# Minibinder variants against the heme-dependent oxidative N-demethylase beta subunit

Target, from Ectopseudomonas mendocina: MSTLLDVRVAAIRELTPVIREYSFEALASTLPGFSAGSHVQLHLPNGRRNAYSLLSDPADTRQYRIAVRQQDASRGGSRYLHQHLKVGDRLRLSPPANLFPLHGEAQKHILVAAGIGITPFLAYSQELLRRGADFELHYAYRAGSSDAYVDELRQQLGPRLHEYLSGQRRLDLASLLQGRTLGTHVYACGPQSLLLDLQEQASAQGWSPRRVHWEAFAAAEPGQPFRVELARSGQQLEVAADESLLEALEAAGVEVPNLCRGGVCGQCQTPWLKGDVEHRDHFLSANERTSSLMPCVSRGCGSPILLDL

Starting binder, 74 residues: MSVKDSPGGNDTNEELRALSRFFADRIRQLKREGEDMKIVRKLAFMMQSFLLQFTDNEELRDEFEREFEEALNE

In silico complex, binder last:
């Protein structure tokens, strides 16, 4: 039972041509503290709701900060933020919830970020530095589009930061995980392909699942845009190339159960009635895939798809 | 849904147990349908790592790991 937080936009920073940072401050009170790995859900004036990782210092009750990647083809909440939200505007936030906690029992923390998946690790880094913890941050990005915070991270972390610029140096999870002590924990935030690679390499090297942590952030792999019709409401949607079907449904005000957003937990399973689907999950059986899909990772291809929603 | 919104304590533990059973039943189903066991083991690892991050309770973690081991071994 959580009361929404009344906030206003205190600042907006352009980090890259497609990534903005928003700072929020409370209207009438301080903001609740949070733990590293928390997110908030923005309740936008247009009725849309979107979740974003908190990237500010977890101890800072004066402001929350988020980073938002804007897509030109998107009709969802990130486009609304880019086009309409200004300094001084008011909105409501959910209280922070943490689905990606830092595990203090670890003797060493290995943080693995791809693109906008860097955002929870900004909060992680502040907490780990405060604790004097042993950690490494491995950041894979594309110059000019997903390279947010690179200069700040270089300055703050120095040799703890390992950069993997697309086209120059590839992140190799097998090598990253090899030879680590049993007190080492690894955390990944990024697209499904990163998370599956982490699982494969950690499992192959005998890592306990207790030492492997992950969160899907902007979980869909890039794909072709596609169209969706909702059979019960008649509503029509367009899903952008780098937006998941789940995100598009949420942006349209359609509630779909979900937890992992990475094609693993099954909570988002949705019946579909027509159209071609590229199934990217590992959860559904072959029989189920003939009539259901997981919108957090799976996409339409070709003709529009018709969901039983 | 409920895992995201639940406060800590016994209600959260019961919801995590329900999720663990759901995952284990899925593993059993995929095995019965003849899915490649390399794929099934990969899924089981991801499910475990996802589930185990929501609790520091070592007894509950042991319970979940045993449940997955049983499902994988039949």

The site had a hydrophobic center around target Trp214, Leu259 and Val264, covered by the binder's second helix. The first helix lay beside target Phe283 and Glu288, the third faced target Glu105 and Arg210, and the N-terminal loop reached target Leu99 and Leu259. All structures and effects on binding were computed, not measured.

1. Phe45Trp enlarged a second-helix ring that rested against target Gln199, Ala202, Ser203, Pro209 and Val212. Its predicted effect on binding, judged against the starting baseline, was neutral, and it was not kept. Tryptophan retained those neighbors and hydrogen-bonded to the target Trp207 backbone, but losses elsewhere may have offset that gain.

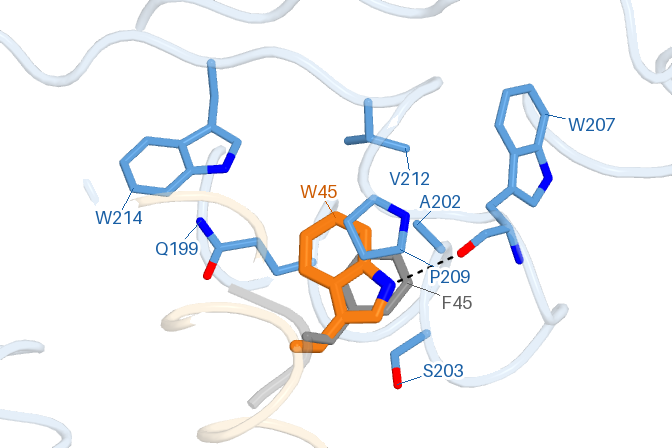
Phe45Trp, old side chain gray and new orange, with target Gln199, Trp207, Pro209 and neighbors in blue. In every panel, a dashed line is a polar contact in that particular model; the text follows the consensus of the predictions, so the two can differ.

2. Arg61Glu reversed a third-helix charge that paired with target Glu105 and lay against target Arg210. On this prediction, binding was no different, and the baseline stood. Glutamate paired with Arg210 while binder Glu58 lost its bridge there, suggesting a mere exchange of partners.

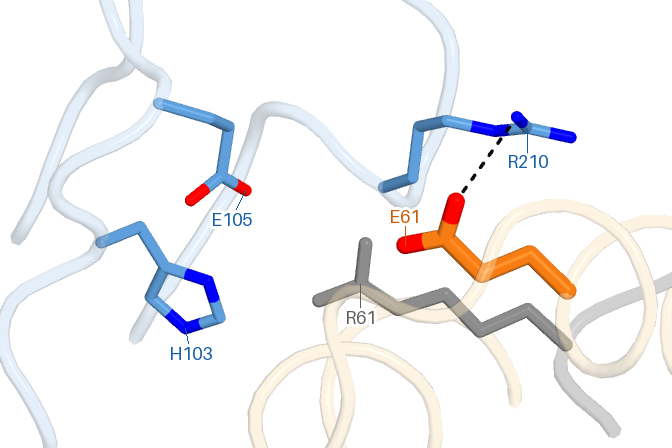
Arg61Glu with target His103, Glu105 and Arg210.

3. Met46Val shortened a second-helix residue touching target Leu196, Gln199, Trp214 and Val264. The candidate ranked alongside the baseline in predicted binding and was set aside. Valine reached all but Leu196, apparently enough hydrophobic coverage.

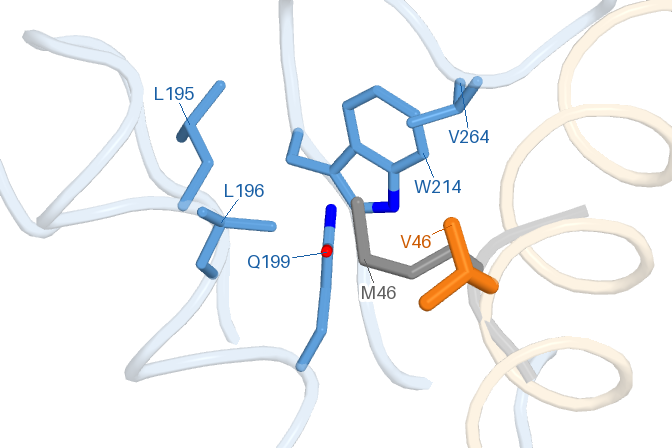
Met46Val with target Leu196, Gln199, Trp214 and Val264.

4. Asp11Phe replaced a loop residue that had no consistent target partner. The modelled result was an improvement in binding, making this the baseline. Phenylalanine settled against target Leu259, and binder Asn10 gained a hydrogen bond to the target Asn98 backbone. The ring probably anchored the loop on a nonpolar surface ill suited to aspartate.

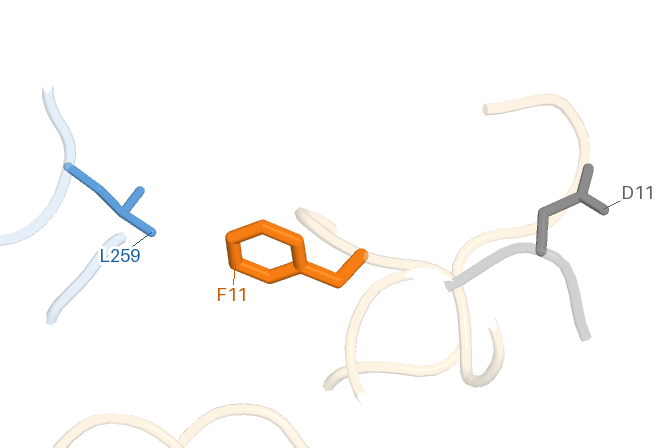
Asp11Phe beside target Leu259, with the old binder laid onto the new pose.

5. Arg26Lys altered a first-helix residue that leaned on target Phe283 and formed a salt bridge with target Glu288. Predicted engagement was enhanced, and the edit was carried forward. Lysine kept both interactions, so its own contacts did not explain the gain. Elsewhere, binder Glu35 reached target Ser285 and binder Phe50 reached target Cys265, hinting at a small readjustment.

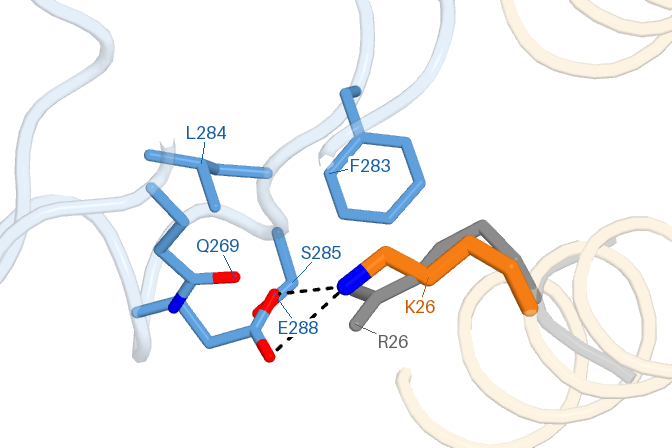
Arg26Lys with target Phe283, Ser285 and Glu288.

6. Lys26Leu put an uncharged side chain at the same position beside target Phe283 and Glu288. The computed effect on binding was a large reduction from the baseline, so lysine stayed. Leucine found no lasting contact and the binder shifted, parting its Phe11 from target Leu259 and its Phe22 from target Phe283. A long, positive side chain here seemed to help hold the pose.

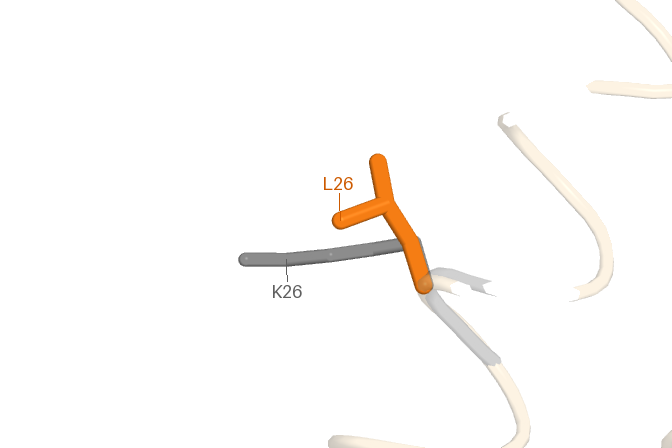
Lys26Leu, with the old binder laid onto the new pose and no target residue near enough to draw.

7. Phe54Leu removed a second-helix ring touching target Leu99 and Pro101. Binding was predicted to be no different, leaving the baseline unchanged. Leucine kept only Leu99, while binder Gln53 gained a hydrogen bond to the target Trp214 backbone. An aromatic ring appeared unnecessary here.

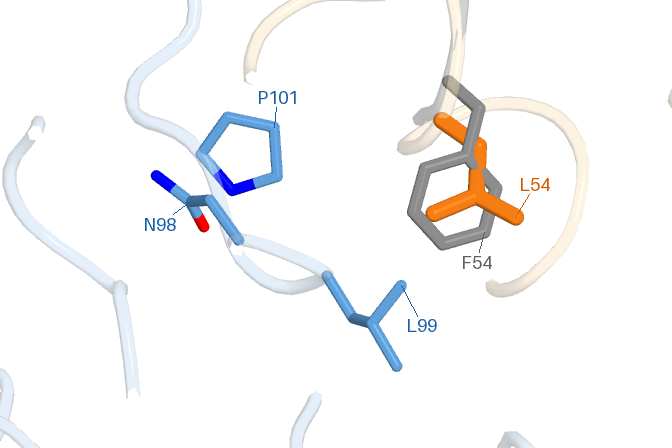
Phe54Leu with target Asn98, Leu99 and Pro101.

8. Leu43Arg introduced a charge where the second helix met target Val264, His282 and Phe283. As modelled, the candidate ranked level with the baseline and was not adopted. Arginine gave up Val264 but hydrogen-bonded to the backbone of target Phe283 and Leu284. Repulsion from nearby target Arg289 may have cancelled the benefit.

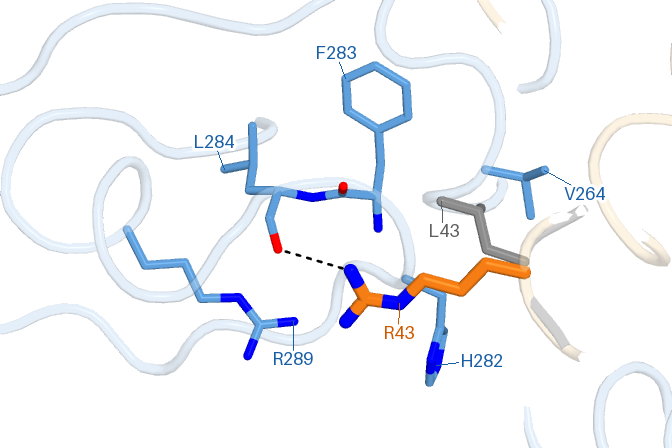
Leu43Arg with target Val264, His282, Phe283, Leu284 and Arg289.

9. Asp62Glu lengthened a third-helix acid paired with target Arg210. The expected result was no change in binding, and aspartate stayed. Glutamate only grazed Arg210, suggesting that this bridge was dispensable, perhaps because binder Glu58 and Glu65 lay near the same arginine.

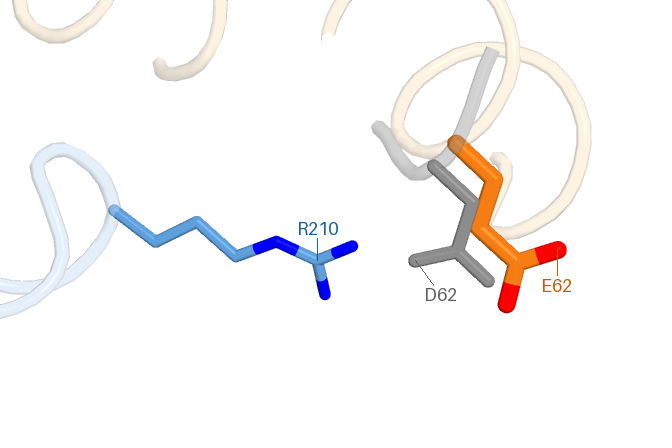
Asp62Glu with target Arg210.

10. Phe23Leu, Leu43Arg and Phe54Leu came together. Binder Phe23, in the first helix, had touched target Cys265; Leu43 had met target Val264, His282 and Phe283; and Phe54 had met target Leu99 and Pro101. Modelled engagement was enhanced, and all three entered the baseline. Leu23 added contact with target Phe283, Arg43 repeated its backbone hydrogen bonds, and Leu54 kept target Leu99. In the binder's loop, Lys4 paired with target Glu255 and Gly8 hydrogen-bonded to target Asn98. The latter two edits had been neutral singly, but Phe23Leu was never tried alone, so the gain could have come from it or from the combination.

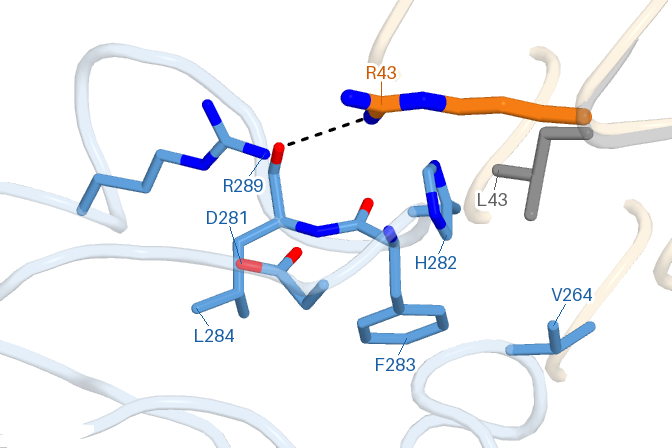
Leu43Arg with target His282, Phe283, Leu284 and Arg289.

11. Val3His and Gly8Gln changed the loop, and Ser49Asp the second helix. Val3 had brushed target Ala97, Gly8 had shared a backbone hydrogen bond with target Asn98, and Ser49 had hydrogen-bonded to target Trp214 and the Val212 backbone. The predicted effect on binding was a reduction, and the baseline held. His3 and Gln8 made only glancing contacts, while Asp49 kept Trp214 but lost Val212. Losing glycine's flexibility or placing a charge by the hydrophobic center could each have contributed.

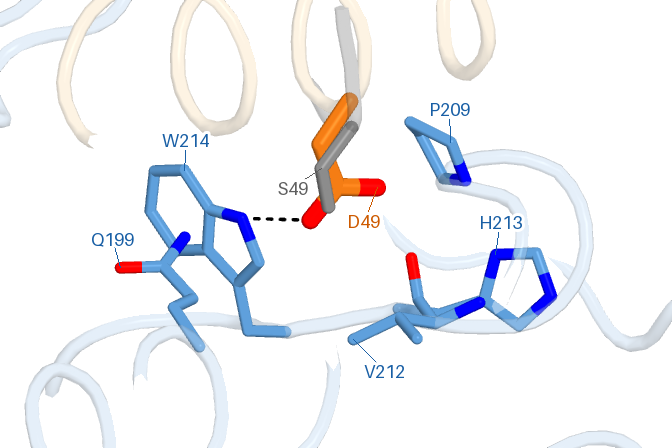
Ser49Asp with target Pro209, Val212 and Trp214.

12. Met1Phe, Phe22Trp and Lys26Tyr added aromatic bulk. Met1 had touched target Leu259, Phe22 target Gly266 and Phe283, and Lys26 target Phe283 and Glu288. On this prediction, binding was weaker than the baseline's, and the edits were dropped. Phe1 moved to target Gln267, Trp22 kept the same neighbors, and Tyr26 hydrogen-bonded to Glu288 and nearby target backbone. Those bonds may not have made up for lysine's salt bridge, though no edit was isolated.

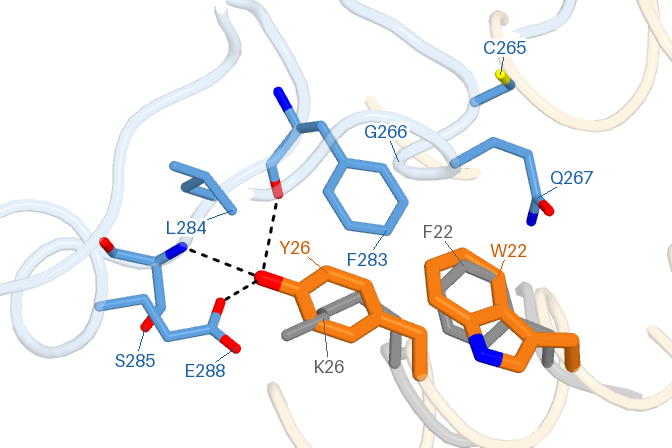
Lys26Tyr and Phe22Trp with target Gly266, Phe283, Ser285 and Glu288.

13. Met1Phe was combined with Leu23Arg and Arg43Leu. Met1 had rested on target Leu259 and Leu23 on target Cys265 and Phe283, while Arg43 had bonded to the target Phe283 and Leu284 backbone. The candidate ranked below the baseline in computed binding and was discarded. Phe1 and Arg23 scarcely reached the target, and Leu43 kept only target His282. A looser hold around Phe283 was a plausible shared cause.

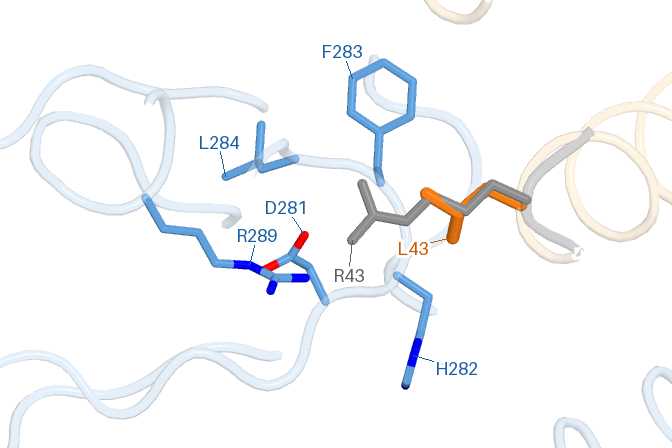
Arg43Leu with target His282, Phe283, Leu284 and Arg289.

14. Lys26Leu, Met46Asp and Glu58Ala changed one residue in each helix. Lys26 had paired with target Glu288, Met46 had covered target Leu196, Gln199, Val264 and His282, and Glu58 had paired with target Arg210. The predicted result was a large loss of binding, and the baseline was retained. The binder could not be placed reliably, so no new contacts could be read. Lys26Leu had already been very costly alone, and an acid in largely nonpolar surroundings may have added to the damage.

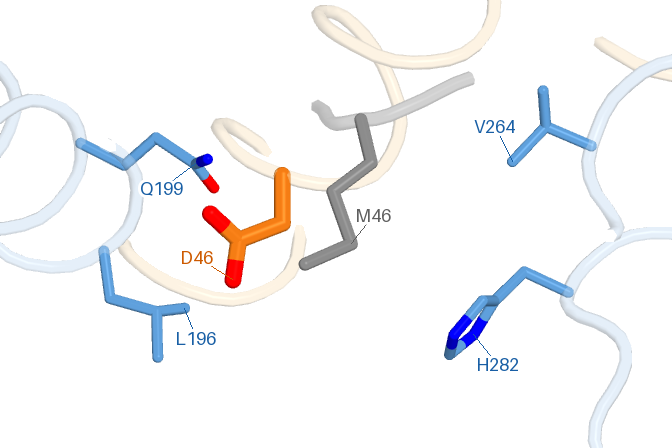
Met46Asp with target Leu196, Gln199, Val264 and His282.

15. Phe45Trp returned on the current baseline, where the ring touched target Gln199, Ala202, Ser203, Ser208, Pro209 and Val212. Engagement was predicted to be preserved, and phenylalanine stayed. Tryptophan again bonded to the target Trp207 backbone, while binder Met1, Gly8 and Met46 lost contacts, apparently another even trade.

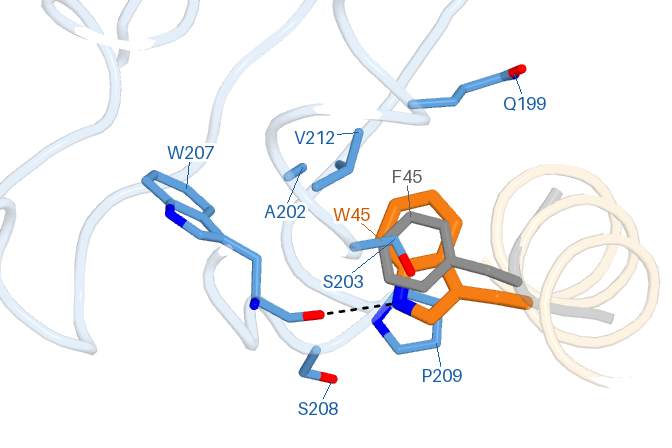
Phe45Trp with target Gln199, Trp207, Ser208 and Pro209.

The best design was candidate 10, carrying Asp11Phe, Phe23Leu, Arg26Lys, Leu43Arg and Phe54Leu. It ranked far above the start in predicted binding, with a confidently modelled interface.

Its sequence: MSVKDSPGGNFTNEELRALSRFLADKIRQLKREGEDMKIVRKRAFMMQSFLLQLTDNEELRDEFEREFEEALNE

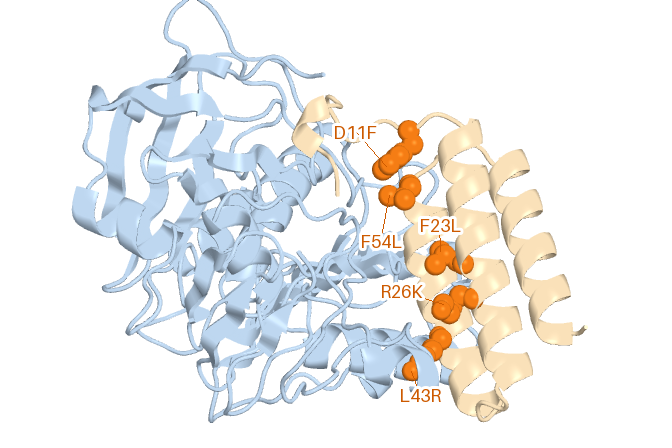
The final complex, target pale blue and binder pale orange, with side chains that differ from the start as orange spheres.

The predictions favored a nonpolar core on the second helix, with binder Phe45, Met46, Met47 and Phe50 spanning the surface from target Pro209 to Phe283, although positions 47 and 50 were never varied. Position 45 accepted either aromatic tried, 46 tolerated valine, and 54 tolerated leucine. In the loop, phenylalanine at 11 was preferred against target Leu259. Around target Phe283 and Glu288, the favored arrangement was lysine at 26, with leucine at 23 and arginine at 43 as part of a combination. Third-helix acids faced target Arg210, but single edits there made little difference.

The predictions argued most clearly against leucine at binder position 26. Tyrosine at 26, arginine at 23, aspartate at 46 or 49, and bulkier residues at 1, 3, 8 and 22 also warranted caution, though they appeared only in combined candidates with weaker predicted binding.